Researcher: The target is a WYL domain-containing protein from Pirellulaceae: MNRIKSSQQASSRSHAISRVRQQVSKAMRDPDRWVIRITYRDADGVVTDRRVSPTRWKNDYLFRALCTGRGDHRQFDIRRIESIKLDNAADVLMHEGVIKK

The starting binder is a nanobody: QVQLQESGGGLVQAGGSLRLSCAASGSIYRIFAMGWYRQAPGKEREFVAGISRSGIAVYADSVKGRFTISRDNAKNTVYLQMNSLKPEDTAVYYCAVLAILYSSSGSTLDGLDFYWGQGTQVTVSS

In silico complex, binder last:
Amino acid sequence: MNRIKSSQQASSRSHAISRVRQQVSKAMRDPDRWVIRITYRDADGVVTDRRVSPTRWKNDYLFRALCTGRGDHRQFDIRRIESIKLDNAADVLMHEGVIKK
Amino acid sequence: QVQLQESGGGLVQAGGSLRLSCAASGSIYRIFAMGWYRQAPGKEREFVAGISRSGIAVYADSVKGRFTISRDNAKNTVYLQMNSLKPEDTAVYYCAVLAILYSSSGSTLDGLDFYWGQGTQVTVSS
């Protein structure tokens, strides 16, 4: 029971991380088309929504991206991404522009 | 740092057409999308149409089939062709861009953000 449960949790987390890596890489390869929306847990445990345009990988887990707001490039750890969605930039204009009035 | 120059607004009879333009200039690293919002008196500003740098367009349901958005990436310009205009289309139309700019020093980039034009009036009379 515990062994099967632990194996299923490890496999699920590995698949989740692999899916996030694939989505980040997809957006990185076509920055004219894709911007990603992530929920991200920082080192203090605070979860925030971010719009990012990934530019390069630093290693298997860390990537650099241009983020909404001031501050230029930031580094993100895919293990701290709690949700991820690829949007085309026109959809971002539609959804985000209305909110920021 | 960025200037959005809107043009093409005016007064037109119902059923008529207008073509809006918006040119972006300044210290621009990359424009990801350009588009249009509108605001009628006493109403909230609403999305009209947008187009990505790659050419993917999205429209509000109220304008689908009547409005066409297009772009010229070399000129950082977006166009909105508005056909079959209705009095309900009367509003100030605002150019909107999602972009990354160079910082004021020109050596670094500002973050991804939204930028807005001053608006152009479109009035559709019945």
């Amino acid at each position: 029971m515990n062994r099967i449960k632990s194996s299923q949790q490890a496999s699920s987390r590995s698949h989740a991380i692999s899916r996030v890596r694939q989505q980040v890489s997809k957006a990185m390869r076509d920055p004219d088309r894709w911007v990603i929306r992530i929920t991200y847990r920082d080192a203090d445990g605070v979860v925030t929504d971010r719009r990012v345009s990934p530019t390069r990988w630093k290693n298997d887990y860390l990537f650099r991206a241009l983020c909404t707001g001031r501050g230029d490039h930031r580094q993100f750890d895919i293990r701290r991404i709690e949700s991820i969605k690829l949007d085309n930039a026109a959809d971002v204009l539609m959804h985000e522009g209305v909110i920021k009035k | 740092q960025v200037q959005l120059q809107e043009s093409g607004g005016g007064l037109v009879q119902a059923g008529g057409s207008l073509r809006l333009s918006c040119a972006a200039s300044g210290s621009i690293y990359r424009i990801f999308a350009m588009g249009w919002y509108r605001q009628a008196p006493g109403k909230e500003r609403e999305f009209v149409a947008g187009i990505s740098r790659s050419g993917i367009a999205v429209y509000a349901d109220s304008v689908k089939g009547r409005f066409t958005i297009s772009r010229d990436n070399a000129k950082n310009t977006v166009y909105l062709q508005m056909n079959s205009l209705k009095p309900e289309d009367t509003a100030v139309y605002y150019c909107a861009v999602l972009a990354i700019l160079y910082s004021s020093s020109g050596s670094t980039l500002d973050g991804l953000d939204f930028y807005w034009g001053q608006g152009t009036q479109v009035t559709v009379s019945s």

Where do they meet?

Modeller: Both the structures and the binding outcomes here are computed predictions, with nothing measured in an assay. Numbering is sequential along each chain, without antibody conventions.

The target's helix from Ala89 to Gly97 lies against the binder's framework and parts of its CDR loops. CDR3 also reaches target Leu66, Cys67 and the loop after them, while CDR1 and CDR2 meet the target loop from Pro31 to Arg33.

Researcher: Each mutant is compared with the incumbent, the best binder so far. Would Ala33Phe + Leu112Ala + Phe114Leu be predicted to bind less well than the starting design?

Modeller: Yes, far less well. In CDR1, Ala33 rests on target Ala89 and Leu93. In CDR3, Leu112 covers target Val35 and Thr68, and Phe114 lies along the helix. The mutant has no reliable placement, so crowding at 33 and lost packing in CDR3 both remain possible causes.

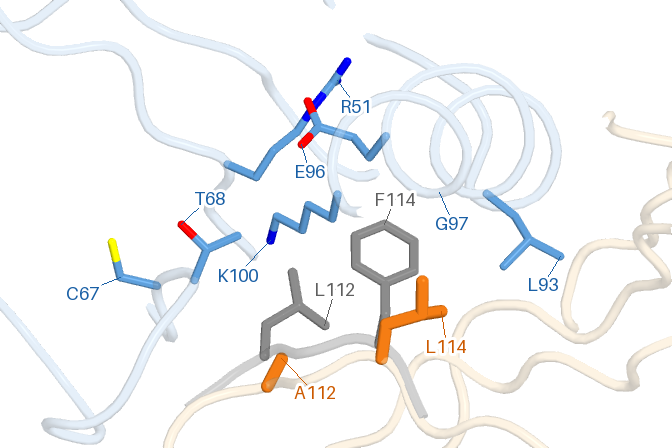
Phe114Leu and Leu112Ala, laid onto the earlier pose near target Cys67, Thr68 and Leu93, with old side chains gray, new ones orange and target residues blue. The close-ups each come from a single predicted structure, whose polar contacts are dashed; only those that persist from model to model count as bonds in the text.

Researcher: What is the expected affinity change for Asp110Gly?

Modeller: None to speak of, so the incumbent stays. Asp110 in CDR3 only grazes target Arg70, and glycine brushes that residue plus target Gly71 and Asp72. The carboxylate apparently contributes little.

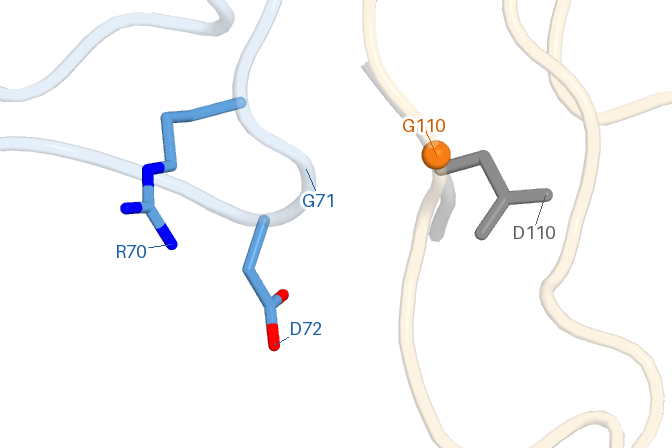
Asp110Gly beside target Arg70, Gly71 and Asp72.

Researcher: Could Tyr29Asp + Arg53Leu + Leu112Phe cost the binder some of its modelled grip?

Modeller: Yes, the predicted grip loosens sharply, leaving no trustworthy pose. Tyr29 in CDR1 only skims target Leu66, but Arg53 in CDR2 forms a salt bridge with target Asp32 that leucine cannot make. Phenylalanine also adds bulk where Leu112 fits against the target. Their effects cannot be separated.

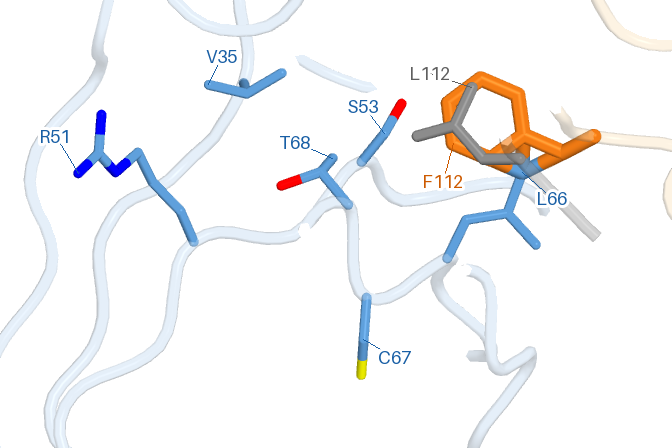
Leu112Phe near target Val35, Leu66, Cys67 and Thr68.

Researcher: Would Ser54Thr bind less well than the incumbent in the predictions?

Modeller: Yes, less well. Ser54 in CDR2 sits against target Asp32 and Arg33, whereas the mutant finds no dependable position. Threonine keeps the hydroxyl but branches next to the backbone, which may be awkward so close to the target loop.

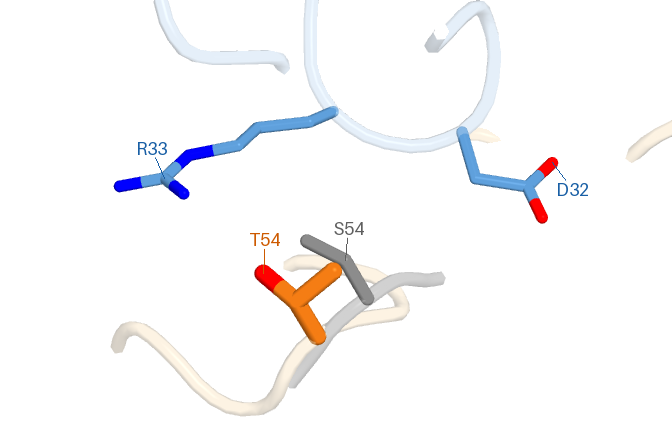
Ser54Thr beside target Asp32 and Arg33.

Researcher: What affinity change is expected for Ala33Trp?

Modeller: A decrease, and the binder's placement becomes uncertain. Alanine's methyl group already reaches target Ala89 and Leu93, so there is probably no room for an indole ring against the helix.

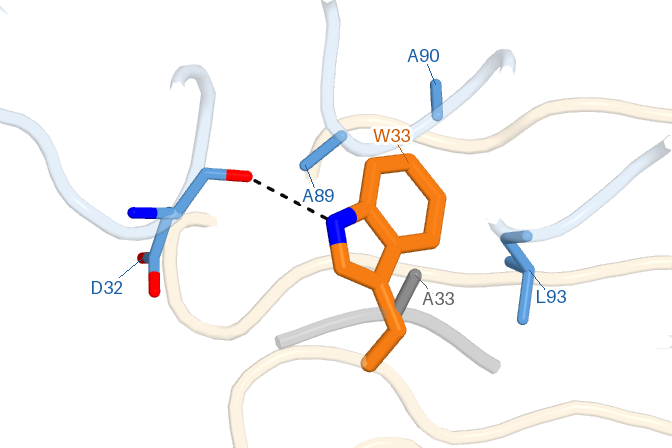
Ala33Trp near target Ala89, Ala90 and Leu93.

Researcher: Could Ser54Ala + Asp110Gly + Phe114Ile weaken the computed grip?

Modeller: No, the predicted grip tightens, and this becomes the incumbent. Ala54 keeps serine's packing and adds a backbone hydrogen bond with target Asp32. Gly110 remains peripheral. Ile114 retains target Leu93 and Glu96 but gives up phenylalanine's contacts with target Val92, Gly97 and Lys100.

Elsewhere, binder Arg30 gains a salt bridge to target Asp32, and binder Leu109 gains hydrogen bonding to target Asp72. Smaller side chains may let the loops settle closer. Asp110Gly was neutral alone, but no single mutation can claim the gain.

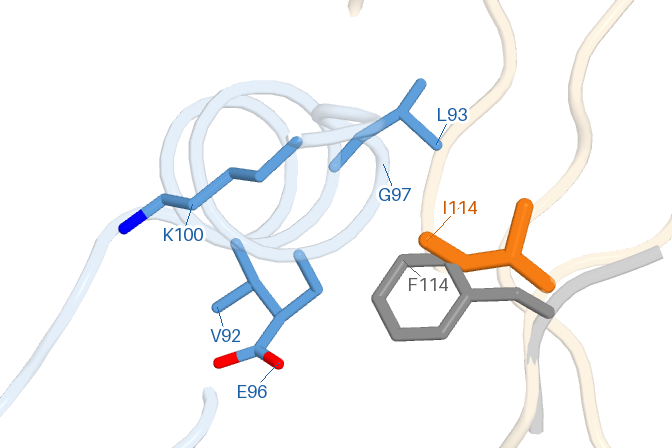
Phe114Ile beside target Val92, Leu93, Glu96, Gly97 and Lys100.

Researcher: With those three carried forward, would Met34Ala + Leu98Tyr + Leu109Met be expected to bind less well?

Modeller: Yes, much less well, with no convincing pose. Met34 in CDR1 hardly reaches target Leu93, though it may support the nanobody's core. In CDR3, Leu98 contacts target Val92, while Leu109 contacts target Leu66 and hydrogen-bonds to target Asp72. Either a hollowed core or reshaped hydrophobic contacts could be responsible.

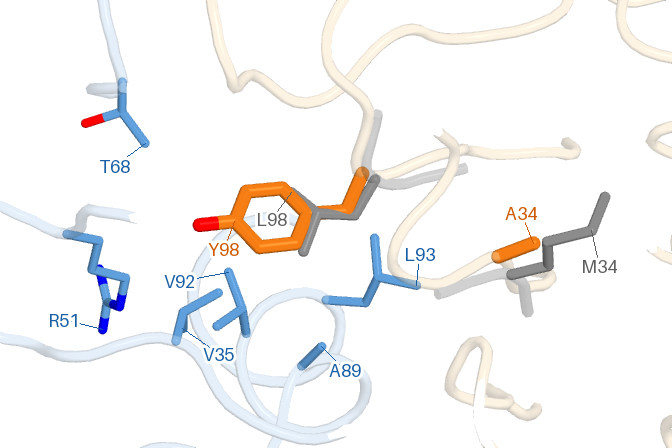
Leu98Tyr and Met34Ala near target Ala89, Val92 and Leu93.

Researcher: What is the expected affinity change for Ala33Phe alone?

Modeller: A large decrease. Alanine's fit against target Ala89 and Leu93 gives way to an unresolved pose. As with tryptophan, the ring probably holds the helix away. This mutation could have accounted for the first mutant's loss, although its companions may also have contributed.

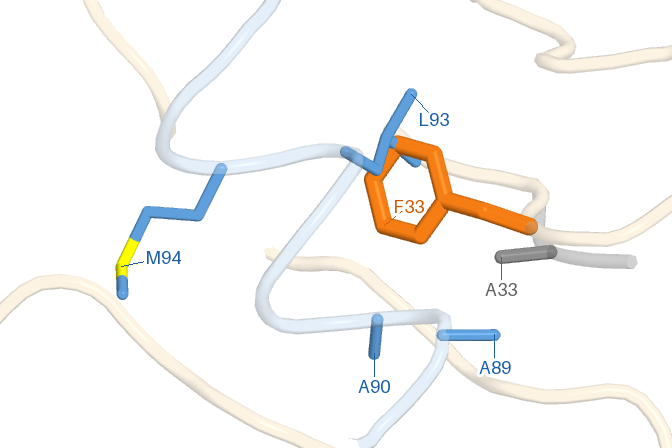
Ala33Phe, laid onto the earlier pose beside target Ala89, Ala90, Leu93 and Met94.

Researcher: Could Gly111Asn cost some of the modelled grip?

Modeller: Yes, the predicted grip loosens. Gly111 in CDR3 lightly touches the target loop around Gly69. Asparagine packs against target Thr68 and hydrogen-bonds to target Gly69's backbone, and binder Leu98 gains target Ala89.

However, binder Ile56 loses target Asn88, binder Val58 loses target Ala90, and binder Leu109 loses a hydrogen bond to target Asp72. The local gain seems to shift the binder at the expense of other contacts.

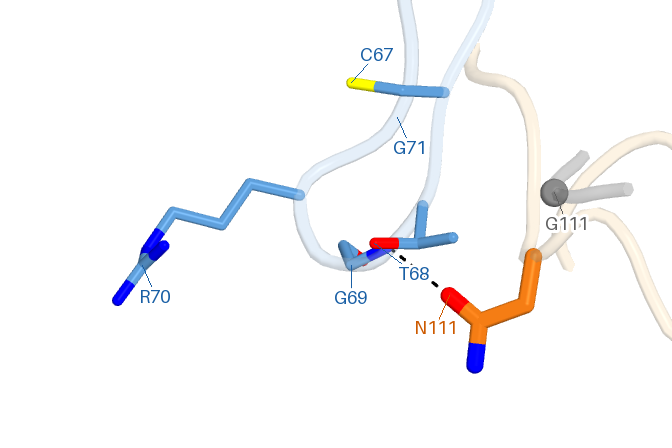
Gly111Asn beside target Thr68, Gly69 and Arg70.

Researcher: Would Ala33Leu + Gly35Ile + Ile114Met be predicted to bind less well than the incumbent?

Modeller: Yes, far less well, and no clear arrangement emerges. Ala33 and Ile114 both pack against target Leu93, and Gly35 in CDR1 just reaches it. Enlarging 33 and 35 together plausibly fills space that the helix needs, though methionine's part is unknown.

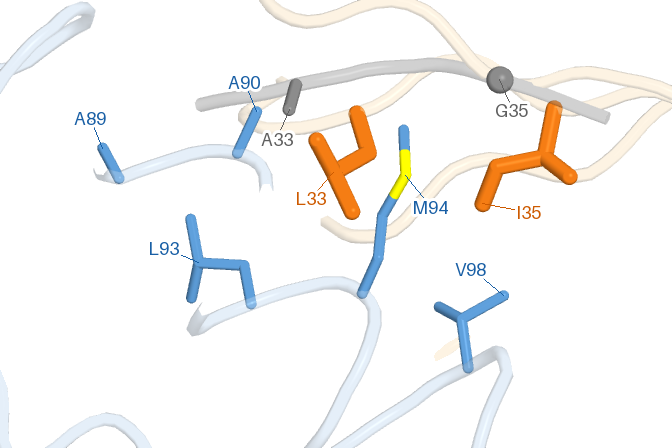
Ala33Leu and Gly35Ile near target Ala89, Leu93 and Met94.

Researcher: What affinity change is expected for Gly50Arg?

Modeller: A steep decrease, without a credible pose. Gly50 in CDR2 makes only faint contact with target Ala90 and Leu93. Arginine puts a long, charged chain against that nonpolar surface, so glycine's value may lie in the room it leaves.

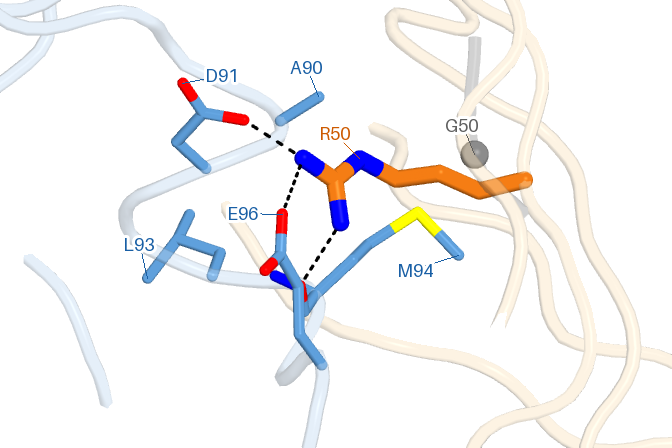
Gly50Arg near target Ala90, Asp91, Leu93 and Met94.

Researcher: Could Phe32Ile + Ile56Ser + Leu112Ala reduce the computed grip?

Modeller: Yes, the predicted grip loosens. In CDR1, Phe32 packs against target Ser53, whereas isoleucine merely brushes target Ala89. In CDR2, Ser56 trades packing on target Arg33 and Asn88 for hydrogen bonds. Ala112 loses leucine's packing on target Thr68 and its backbone bond with target Cys67.

Binder Ala33 also slides from target Ala89 to Ala90, while binder Val58 and Leu109 lose packing. The new polar contacts apparently cannot repay the combined losses.

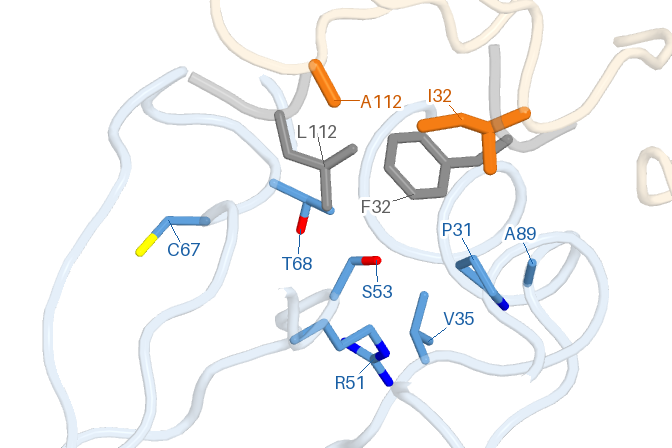
Leu112Ala and Phe32Ile near target Ser53, Cys67, Thr68 and Ala89.

Researcher: Would Leu98Arg + Ile100Leu + Gly110Asp be expected to bind less well?

Modeller: Yes, by a wide margin, and its position is uncertain. All three lie in CDR3. Leu98 meets target Val92, Ile100 meets target Leu66, and Gly110 sits at the edge. The exchange at 110 mattered little earlier, so a charge beside the valine is a likelier suspect, but none is isolated here.

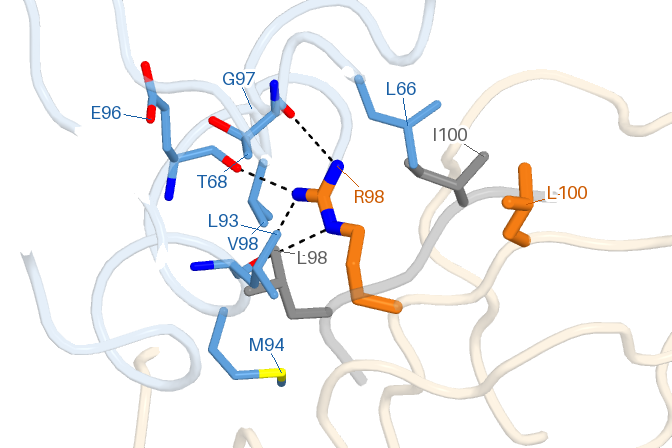
Leu98Arg and Ile100Leu near target Leu66, Thr68 and Leu93.

Researcher: What is the expected affinity change for Ser52Leu + Gly110Leu + Leu112Gly?

Modeller: A large decrease, with no settled pose. Ser52 in CDR2 lightly touches target Asp32 and the start of the helix, where leucine may be too bulky. The other mutations add bulk beside target Gly71 and remove the side chain covering target Thr68. Any of these could contribute.

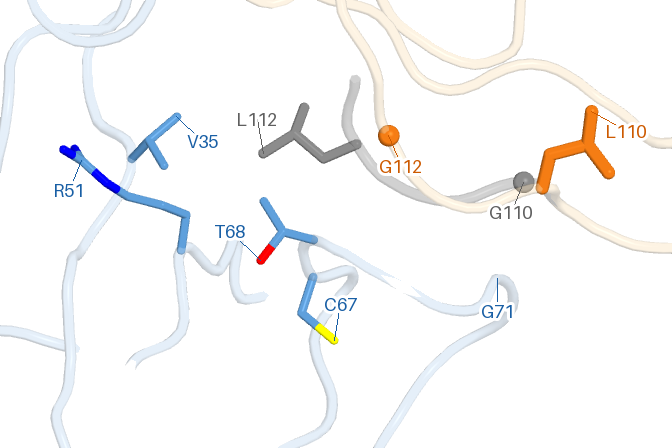
Leu112Gly and Gly110Leu, laid onto the earlier pose near target Cys67, Thr68 and Gly71.

Researcher: Could Ile100Ala cost the binder some of its modelled grip?

Modeller: No, the predicted grip tightens greatly, making this the incumbent. Alanine still contacts target Leu66, as isoleucine did, and binder Phe32 and Leu112 now pack against that leucine too. Binder Leu109 exchanges hydrogen bonding to target Asp72 for a backbone bond with target His73. Trimming the side chain seems to let its neighbours close around target Leu66.

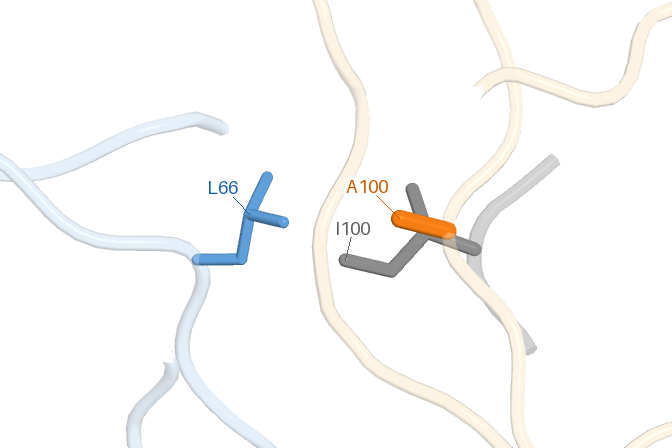
Ile100Ala beside target Leu66.

Researcher: With Ala100 retained, would Arg53Met + Leu112Val + Ile114Thr be predicted to bind less well?

Modeller: Yes, less well. Met53 still touches target Asp32 but cannot form the salt bridge, and the more polar Thr114 loses close packing with target Leu93 and Glu96. Val112 keeps leucine's contacts and adds a backbone bond with target Gly69, while binder Gly111 gains one with target Gly71. The losses at 53 and 114 probably outweigh these additions, though their shares are unknown.

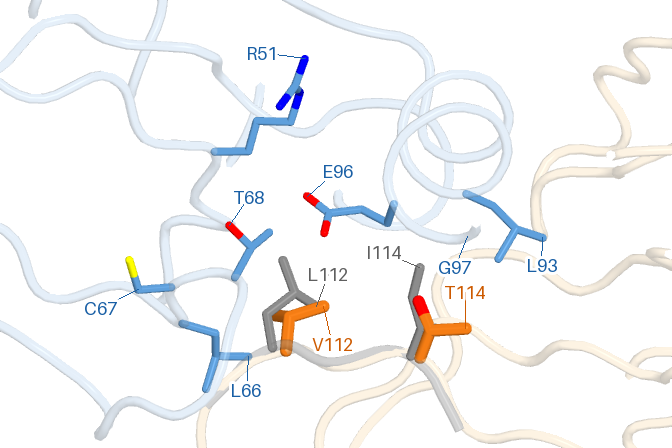
Leu112Val and Ile114Thr near target Leu66, Cys67, Thr68, Leu93 and Glu96.

Researcher: What affinity change is expected for Tyr29Ser?

Modeller: A decrease. Tyr29 packs against target Leu66 in the incumbent, whereas serine makes no lasting target contact. Binder Leu109 also loses its backbone bond with target His73, although framework Tyr37 gains target Val98. The ring appears to help enclose the target's leucine.

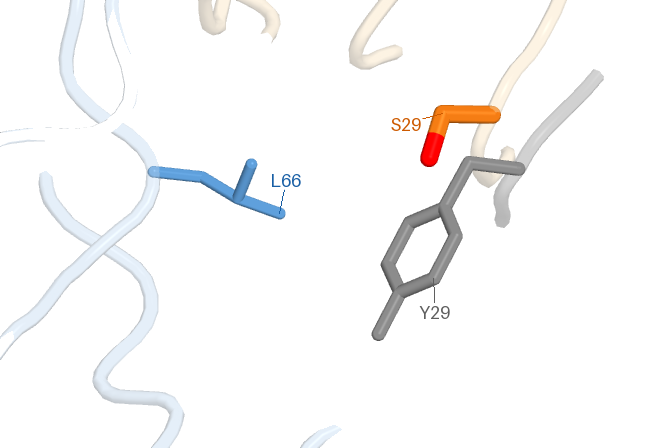
Tyr29Ser beside target Leu66.

Researcher: Which design comes out best overall?

Modeller: The one carrying Ser54Ala + Ile100Ala + Asp110Gly + Phe114Ile. It is predicted to bind far better than the start, with moderate confidence in its interface.

Its sequence is: QVQLQESGGGLVQAGGSLRLSCAASGSIYRIFAMGWYRQAPGKEREFVAGISRAGIAVYADSVKGRFTISRDNAKNTVYLQMNSLKPEDTAVYYCAVLAALYSSSGSTLGGLDIYWGQGTQVTVSS

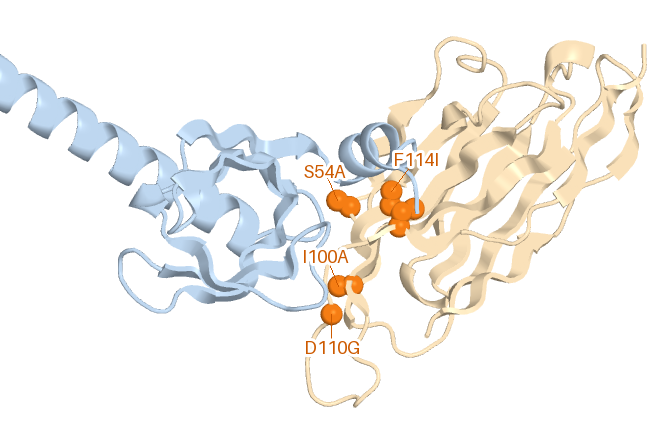
The whole final complex, with the target pale blue, the binder pale orange and side chains that differ from the start as orange spheres.

Researcher: What does this target want from a binder?

Modeller: The predictions favor a hydrophobic collar around target Leu66, formed by binder Tyr29, Phe32, Leu109 and Leu112, with a small alanine at 100. Backbone bonds from binder 109 and 112 to target His73 and Cys67 accompany it, and glycine is preferred to asparagine at 111.

Against the target helix, they favor leaving room at binder Ala33 and Gly50, with nonpolar packing from Val58, Leu98 and Ile114. Framework Tyr37, Phe47 and Trp116 also meet the helix, though their importance is untested. At target Asp32, the best design offers positive charges from binder Arg30 and Arg53, and a compact Ala54.

They argue against aromatic rings at binder position 33, arginine at 50, threonine at 54 and serine at 29. Evidence for keeping 53, 98, 112 and 114 is less direct, coming only from combined mutations. A new hydrogen bond seems a poor trade when it displaces packing elsewhere.